Variants of an antibody Fv against a BON domain-containing protein

The target was a BON domain-containing protein from unclassified Armatimonadota, possibly a single domain of it.

Target sequence: MSIADASMTRDVLRDLGRRPVDISNLDVHVQHGVVYLRGRIDKLRGYYEDMDLEEELNIILKCLHQKTGITDVVCEVDLQGPSIRERMSPRRRRYY

Starting heavy (HC) and light (LC) chains, each numbered sequentially: VH: QVQLQESGPGLVKPSQTLSLTCSFSGFSLSDQPIRVGWIRQPSGKGLEWLAYILWNFDAFYNPSLKSRLTISKDTSKNQVSLKITSVTAADTAVYFCARFGRRAFDYWGQGTLVTVSS VL: DIQMTQSTSSLSASVGDRVTITCRASQRIHVYLAWYQQKPGKAVKLLIYYASSLQSGVPSRFSGSGSGTDYTLTISSLQQEDFATYFCQQSLRRTSTFGQGTKLEIK

A model of the two together, with the target as the first chain:
């Protein structure tokens, strides 16, 4: 992995970490301006209306396609979390 | 302004090779991340994607037709060409070239009819 | 390969109607769904890319929605010029596949 690829990978991970999803099981790397996403994203535990992971993934993909220095995104993400409607559970949030 | 125009032979005999050329203006394939591709439509039927080619000469093909298709480009002339070998009557269609950006075909040519007949 | 199914081949409607056209993918395609309009004798026109983004120059009465495998194109108030055939198209990976088309006809 080149220094530029490693730097862009960290930048993409930082952007993804700002999204309201659990990316702890997501594998991310950038090679020659192409972002590779593998694994899965999961819902954060918490008090909110049931979040649609597919719609959040779509937001992520649109943002990555618009990112300076990114020419393509290869998405192999698996969405396994069910739709959840939950009352507030403020104990912990998963990150990244 | 982005424009694309197809040119082709009109009539081709069975078993021969069909050759098509797309001439375009208002953009360049060297201006990534743009692709130029080919789509066909038999009379009264739907659209079938055939191939596209990227700025870096990578090419992607419809898997059901891959063995018969070759796409190429001449960046200095703003042209993309498609060859289809061993044609049959099933290859009779209107052939479109189109620009592919943001994962969609955002500008299309008007199409050129190719008839395969003896 | 990914199959795209438009279960309705033709649809009749009147000017002013709200119209929805559906498209189903054989596997999850996420944001990588586009909608096109084709009229006889006219160039094919892109309406929607990235599932819900409106192409420049397309009237705001057109909108796209859906995610995963089920997608819709909506025309909020049908106009005379909207009678056409509509195609969905996936571009998840290296290949593209079109749906069979839905012809929108005047009632």
């Amino acid at each position: 992995m080149s220094i530029a690829d490693a730097s862009m990978t960290r930048d993409v991970l930082r952007d993804l970490g700002r999204r309201p999803v659990d990316i702890s099981n997501l594998d991310v790397h950038v090679q020659h301006g192409v972002v590779y996403l593998r694994g899965r994203i999961d819902k954060l535990r918490g008090y909110y209306e049931d979040m649609d992971l597919e719609e959040e993934l779509n937001i992520i993909l649109k943002c990555l396609h618009q990112k300076t220095g990114i020419t393509d995104v290869v998405c192999e993400v698996d969405l396994q979390g069910p739709s959840i409607r939950e009352r507030m559970s403020p104990r912990r949030r998963r990150y990244y | 302004q982005v424009q694309l125009q197809e040119s082709g032979p009109g009539l081709v005999k069975p078993s021969q090779t069909l050759s098509l050329t797309c001439s375009f203006s208002g953009f360049s394939l060297s201006d990534q991340p743009i692709r130029v591709g080919w789509i066909r439509q038999p009379s009264g039927k739907g659209l079938e994607w055939l191939a596209y080619i990227l700025w870096n000469f990578d090419a992607f093909y419809n898997p059901s037709l891959k063995s018969r298709l070759t796409i190429s480009k001449d960046t200095s002339k703003n042209q993309v060409s498609l060859k289809i070998t061993s044609v049959t009557a099933a290859d009779t269609a209107v052939y479109f070239c189109a620009r592919f950006g943001r994962r969609a075909f955002d500008y299309w040519g008007q199409g050129t009819l190719v008839t395969v007949s003896s | 390969d990914i199959q795209m199914t438009q279960s309705t081949s033709s649809l009749s409607a009147s000017v002013g109607d709200r119209v929805t056209i559906t498209c189903r993918a054989s596997q999850r395609i996420h944001v990588y769904l586009a909608w096109y309009q084709q009229k006889p004798g006219k160039a094919v026109k892109l309406l929607i890319y990235y599932a819900s983004s409106l192409q420049s120059g397309v009237p705001s009465r057109f909108s796209g929605s859906g995610s995963g495998t089920d997608y819709t194109l909506t025309i909020s108030s049908l106009q005379q010029e909207d009678f056409a055939t509509y195609f969905c198209q996936q571009s998840l990976r290296r290949t593209s596949t079109f749906g069979q088309g839905t012809k929108l006809e005047i009632k």

Every structure and every effect on binding here came from a computer model's predictions, and none was measured.

1. We began with HC P33K, which underperformed the starting design in silico. The proline, in CDR-H1, had only grazed target T71, and with lysine there the model could not place the complex reliably. So faint a contact did little to explain the loss. The starting design remained the incumbent, our best so far.

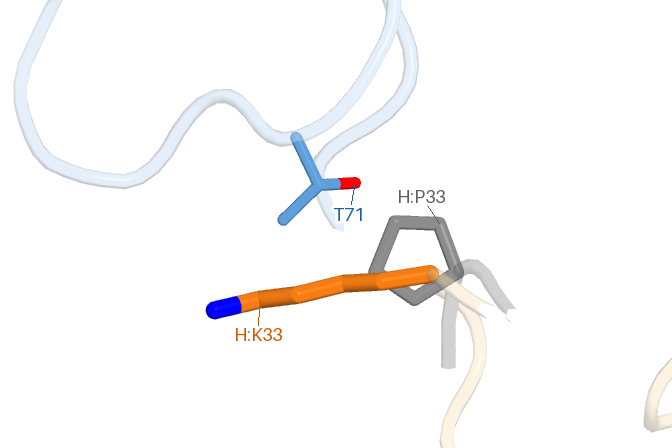
HC P33K beside target T71, with the old binder laid onto the new pose, the old side chain gray, the new one orange and the target blue. These views use one predicted model apiece and draw its polar contacts as dashes; the text follows the consensus of the predictions, so the two can differ.

2. Next came LC Y32G, in CDR-L1, and it underperformed the incumbent in silico by a wide margin. The tyrosine had rested against target L61 and H65, on a helix, and hydrogen-bonded to H65. Glycine had no side chain for either job, which probably explained why no dependable pose emerged.

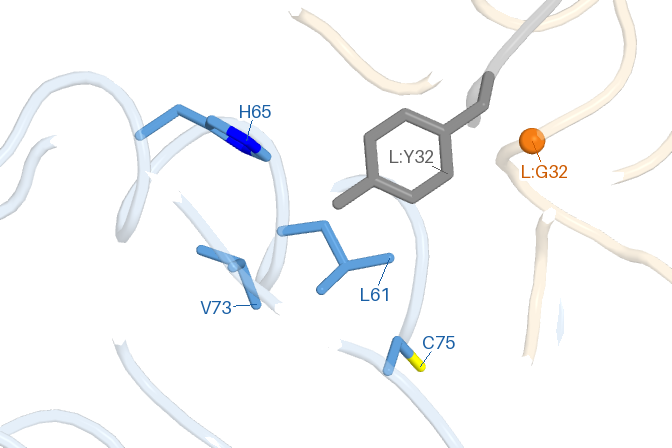
LC Y32G with target L61, H65, V73 and C75.

3. One residue earlier in that loop, LC V31I outperformed the incumbent in silico. Valine had lain against target N58, L61 and K62, with a backbone hydrogen bond to N58. Isoleucine kept those neighbours, though without the hydrogen bond. Its extra carbon may have filled the space against the helix more snugly. This variant became the incumbent.

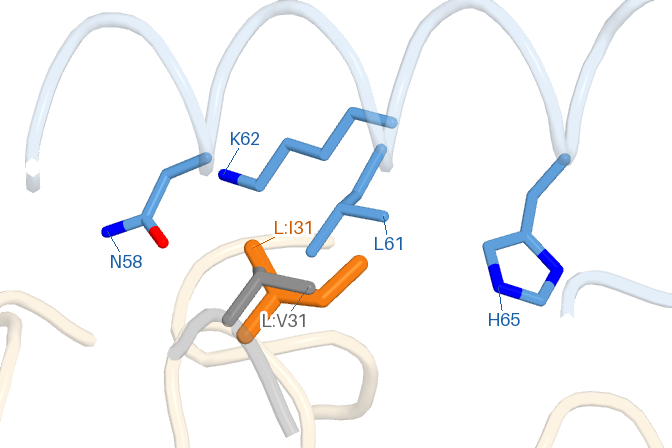
LC V31I among target N58, L61, K62 and H65.

4. At the same position, LC I31M heavily underperformed the new incumbent in silico. Isoleucine's contacts with target N58, L61 and K62 gave way to an uncertain pose. Methionine was hydrophobic too, but longer and more flexible, suggesting that the site favored the compact, beta-branched shape shared by valine and isoleucine.

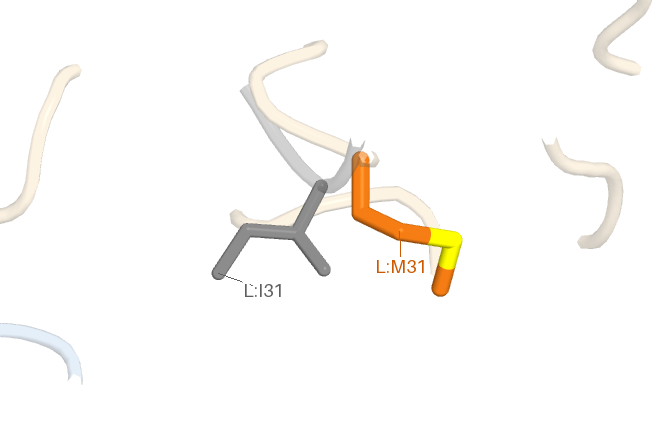
LC I31M, with the old binder laid onto the new pose and no target residue near enough to draw.

5. With LC Y32V, the design greatly underperformed the incumbent in silico. Tyrosine had engaged target L61 and H65, whereas the valine variant could not be positioned with confidence. As with glycine, the likely problem was the missing ring and hydroxyl, which a small hydrophobic group could not replace.

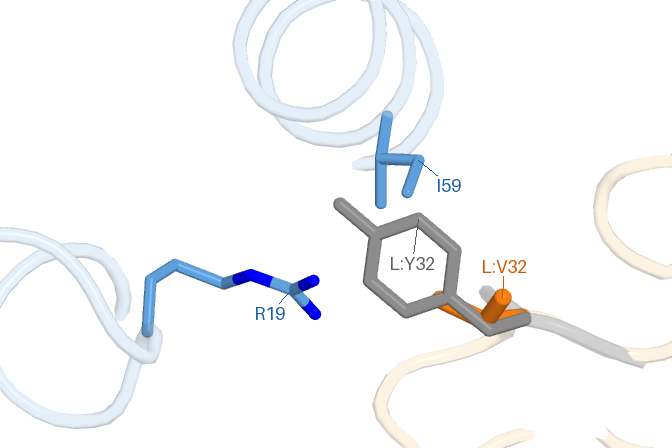
LC Y32V with target R19 and I59, the old binder superimposed on the new pose.

6. This step tried LC I31Q, which also underperformed severely in silico. Where the incumbent's isoleucine had met target N58, L61 and K62, glutamine gave no trustworthy arrangement. A polar amide may have been costly beside target L61, but the methionine result pointed to shape as well. Isoleucine stayed.

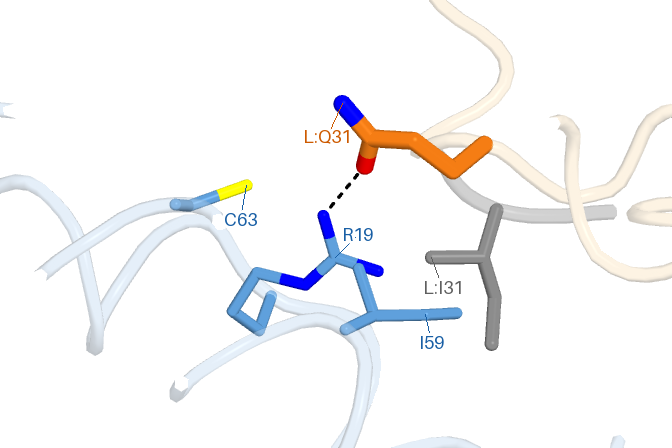
LC I31Q with target R19, I59 and C63, the old binder overlaid on the new pose.

7. Over in CDR-L3, LC R93H ran about level with the incumbent in silico. Arginine had brushed target C75 and E76, and histidine brushed only C75, so neither seemed to contribute much. Elsewhere, a salt bridge from HC R35 to target D72, seen in the starting design, reappeared without any net benefit. The change was not kept.

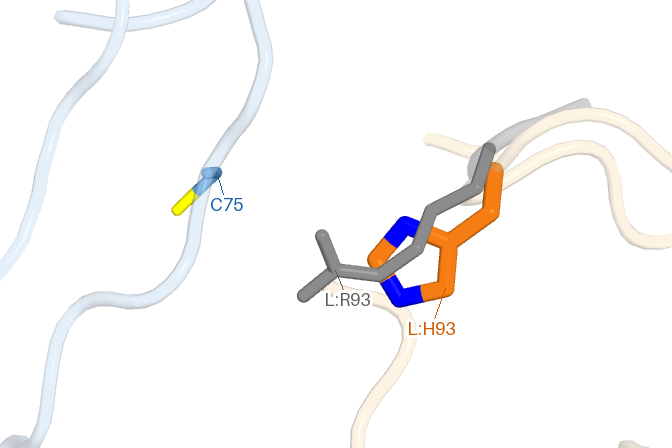
LC R93H near target C75, with the old binder laid onto the new pose.

8. Back in CDR-L1, LC H30K underperformed the incumbent in silico. Histidine had hydrogen-bonded to target E54 while leaning on target L57 and L61. Lysine kept the leucine contacts and reached target C75, but lost the hydrogen bond and made no salt bridge in its place. Its charge was plausibly ill suited to those largely hydrophobic surroundings.

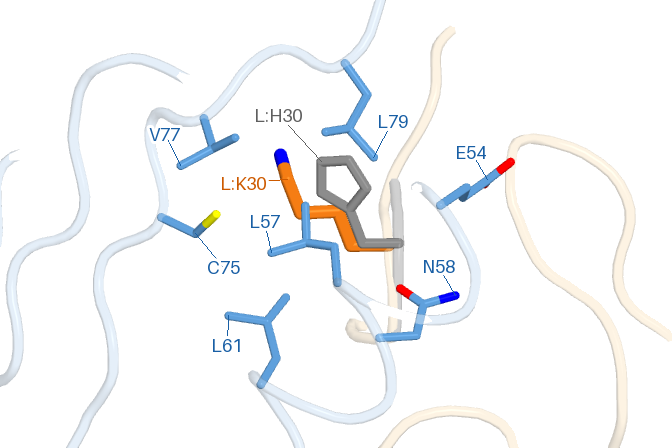
LC H30K with target residues including E54, L57, L61 and C75.

9. Two changes arrived together, HC Q32P and LC H30L, and the pair outperformed the incumbent in silico. In CDR-H1, glutamine had skimmed target H32 and T71, and proline skimmed only T71. The LC leucine gave up histidine's hydrogen bond and nestled against target E54, L57, L61 and C75. Lysine had made a similar trade, so an uncharged, hydrophobic side chain may have suited this patch better, while proline may have stiffened its own loop. Neither change was tested alone, so neither could take the credit. Both were carried forward.

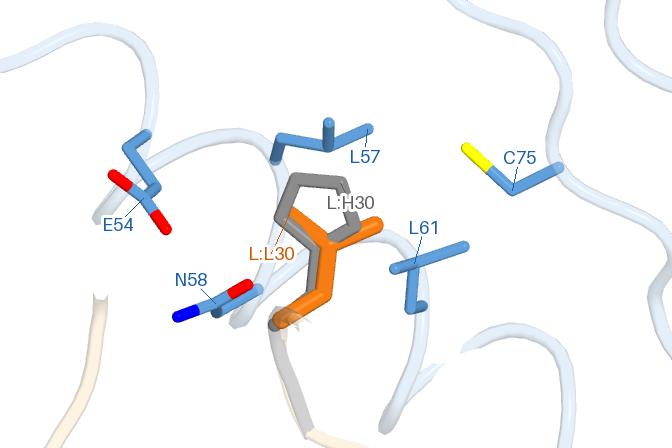
LC H30L with target E54, L57, N58, L61 and C75, the old binder superimposed on the new pose.

10. We then came to LC R94L, in CDR-L3, which underperformed the updated incumbent in silico. Neither arginine nor leucine held a lasting contact with the target, so the contacts left this result unexplained.

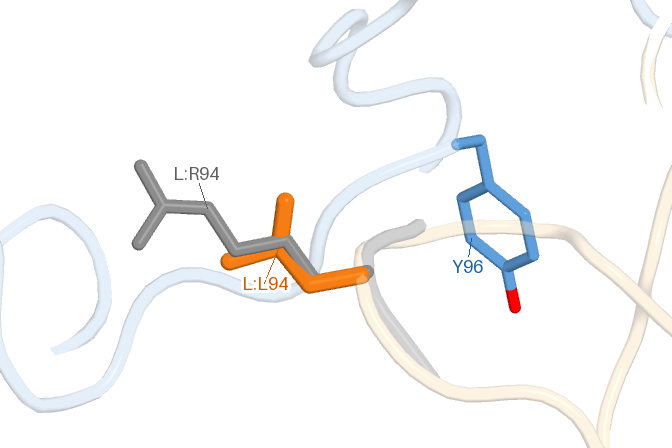
LC R94L with target Y96.

11. A smaller replacement, LC R94A, likewise underperformed in silico. Alanine made no persistent target contact either, but HC P33 lost its packing against target D72, and LC L30 its packing against target E54. The arginine may therefore have helped indirectly, perhaps through loop shape or overall charge. It remained in the incumbent.

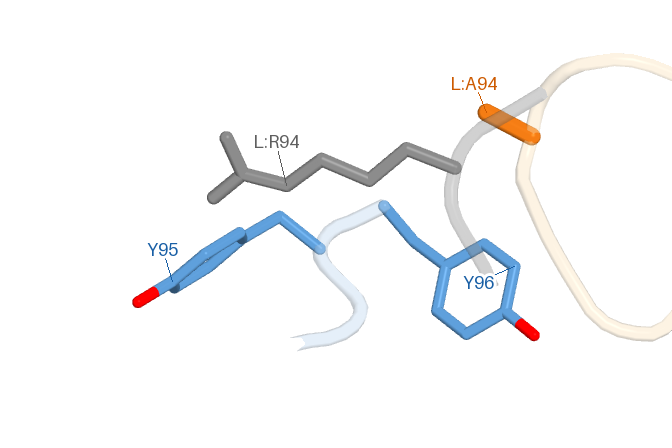
LC R94A with target Y95 and Y96.

12. Here HC P33K, the change from step 1, returned, and it outperformed the incumbent in silico. By now the proline sat against target T71 and D72. Lysine kept only T71, while HC R35 regained its salt bridge to target D72. That bridge had brought no net gain in step 7, so it was at most a partial explanation. Since step 1 the binder had acquired LC V31I, LC H30L and the adjacent HC Q32P, any of which might have altered how lysine was accommodated. The change joined the incumbent.

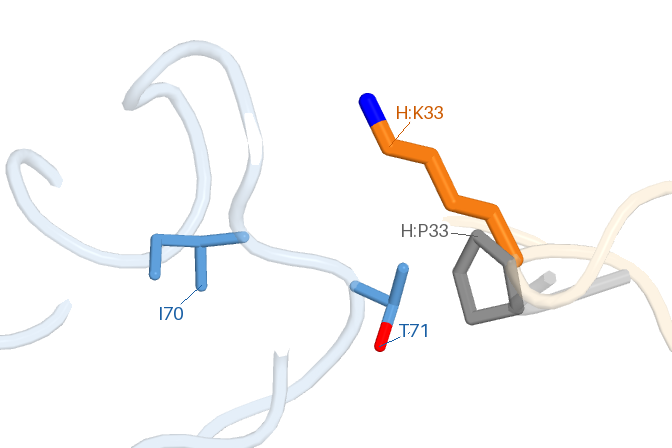
HC P33K beside target I70 and T71, with the old binder overlaid on the new pose.

13. At that same site, HC K33W underperformed the incumbent in silico, and by a long way. Tryptophan lay against target T71 just as lysine had, so the contacts did not account for the gap. Its bulk, or the loss of a positive charge near target D72, could have been responsible.

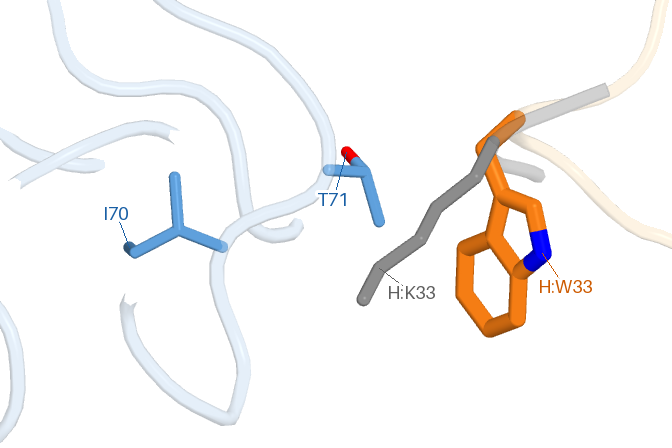
HC K33W beside target I70 and T71.

14. In CDR-L1, the variant carrying LC R28F underperformed the incumbent in silico. Arginine had formed a salt bridge with target E54, whereas phenylalanine simply rested against target E54 and Q80. The ring's packing apparently did not repay the lost charge pair, and arginine was retained.

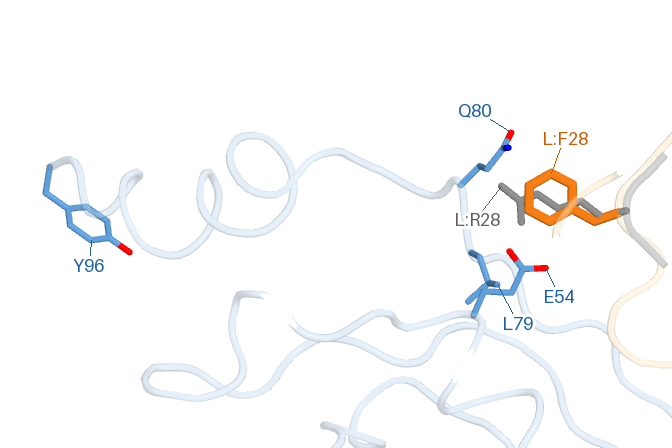
LC R28F with target E54, L79, Q80 and Y96.

15. Another pair, LC Y32R and LC R93K, sharply underperformed the incumbent in silico. Tyrosine had supplied packing against target L61 and H65 and a hydrogen bond to H65, while LC R93 had only glanced off target C75 and E76. The new complex could not be placed reliably. Earlier steps made the lost tyrosine the likelier cause, although this step did not separate the changes.

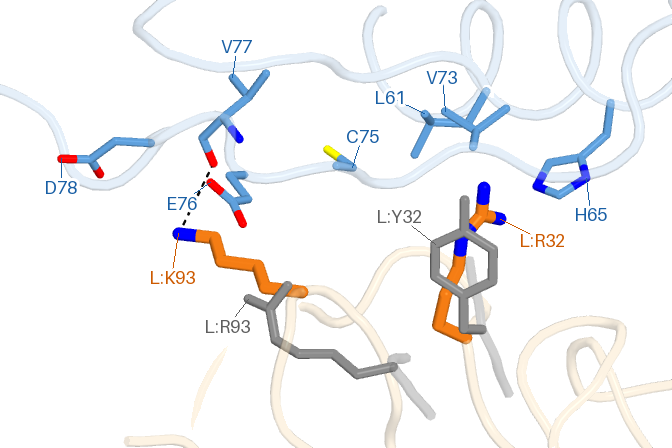
LC Y32R and LC R93K with target residues including L61, H65, C75 and E76.

The best design overall was the incumbent from step 12, carrying HC Q32P, HC P33K, LC H30L and LC V31I. It far outperformed the starting design in silico, and its interface was predicted with moderate confidence.

Its sequence: VH: QVQLQESGPGLVKPSQTLSLTCSFSGFSLSDPKIRVGWIRQPSGKGLEWLAYILWNFDAFYNPSLKSRLTISKDTSKNQVSLKITSVTAADTAVYFCARFGRRAFDYWGQGTLVTVSS VL: DIQMTQSTSSLSASVGDRVTITCRASQRILIYLAWYQQKPGKAVKLLIYYASSLQSGVPSRFSGSGSGTDYTLTISSLQQEDFATYFCQQSLRRTSTFGQGTKLEIK

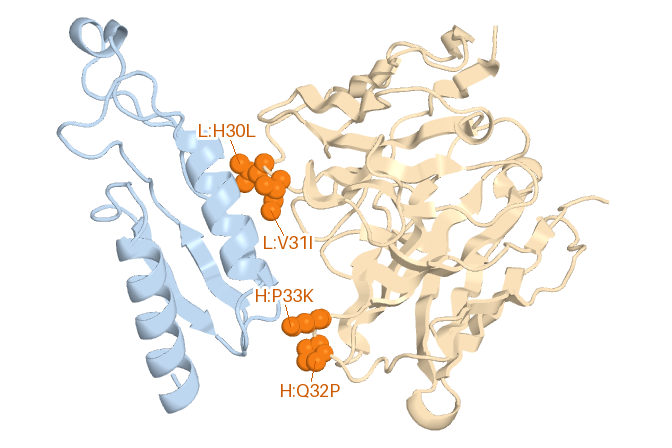
The whole final complex, with the target pale blue, the binder pale orange and the side chains that differ from the start as orange spheres.

So what did this target want from a binder? Along its helix from E54 to H65, the predictions favored a closely fitted CDR-L1. That meant arginine at LC 28 to pair with target E54, and a beta-branched hydrophobic residue, preferably isoleucine, at LC 31 against target N58, L61 and K62. It also meant tyrosine at LC 32 for target L61 and H65. Leucine at LC 30 met target L61 and C75 in the final model, though its support came from a paired change. Around these, LC Y50 engaged target H65, LC S52 hydrogen-bonded to target K62, and framework residues LC S67 and G68 met target E54, but none of them was varied.

On the target's strand, HC R35 and HC R103, also never varied, formed salt bridges with target D72, and HC R103 hydrogen-bonded to the backbone of target V73. Beside target T71, the predictions favored lysine at HC 33, but only in the background that included HC P32 and the improved CDR-L1. They also favored keeping arginine at LC 94, despite its lack of a steady partner.

The predictions weighed most heavily against replacing LC Y32, putting a long, flexible side chain at LC 31, or placing tryptophan at HC 33. They also disfavored lysine at LC 30 and trading the LC 28 salt bridge for an aromatic ring.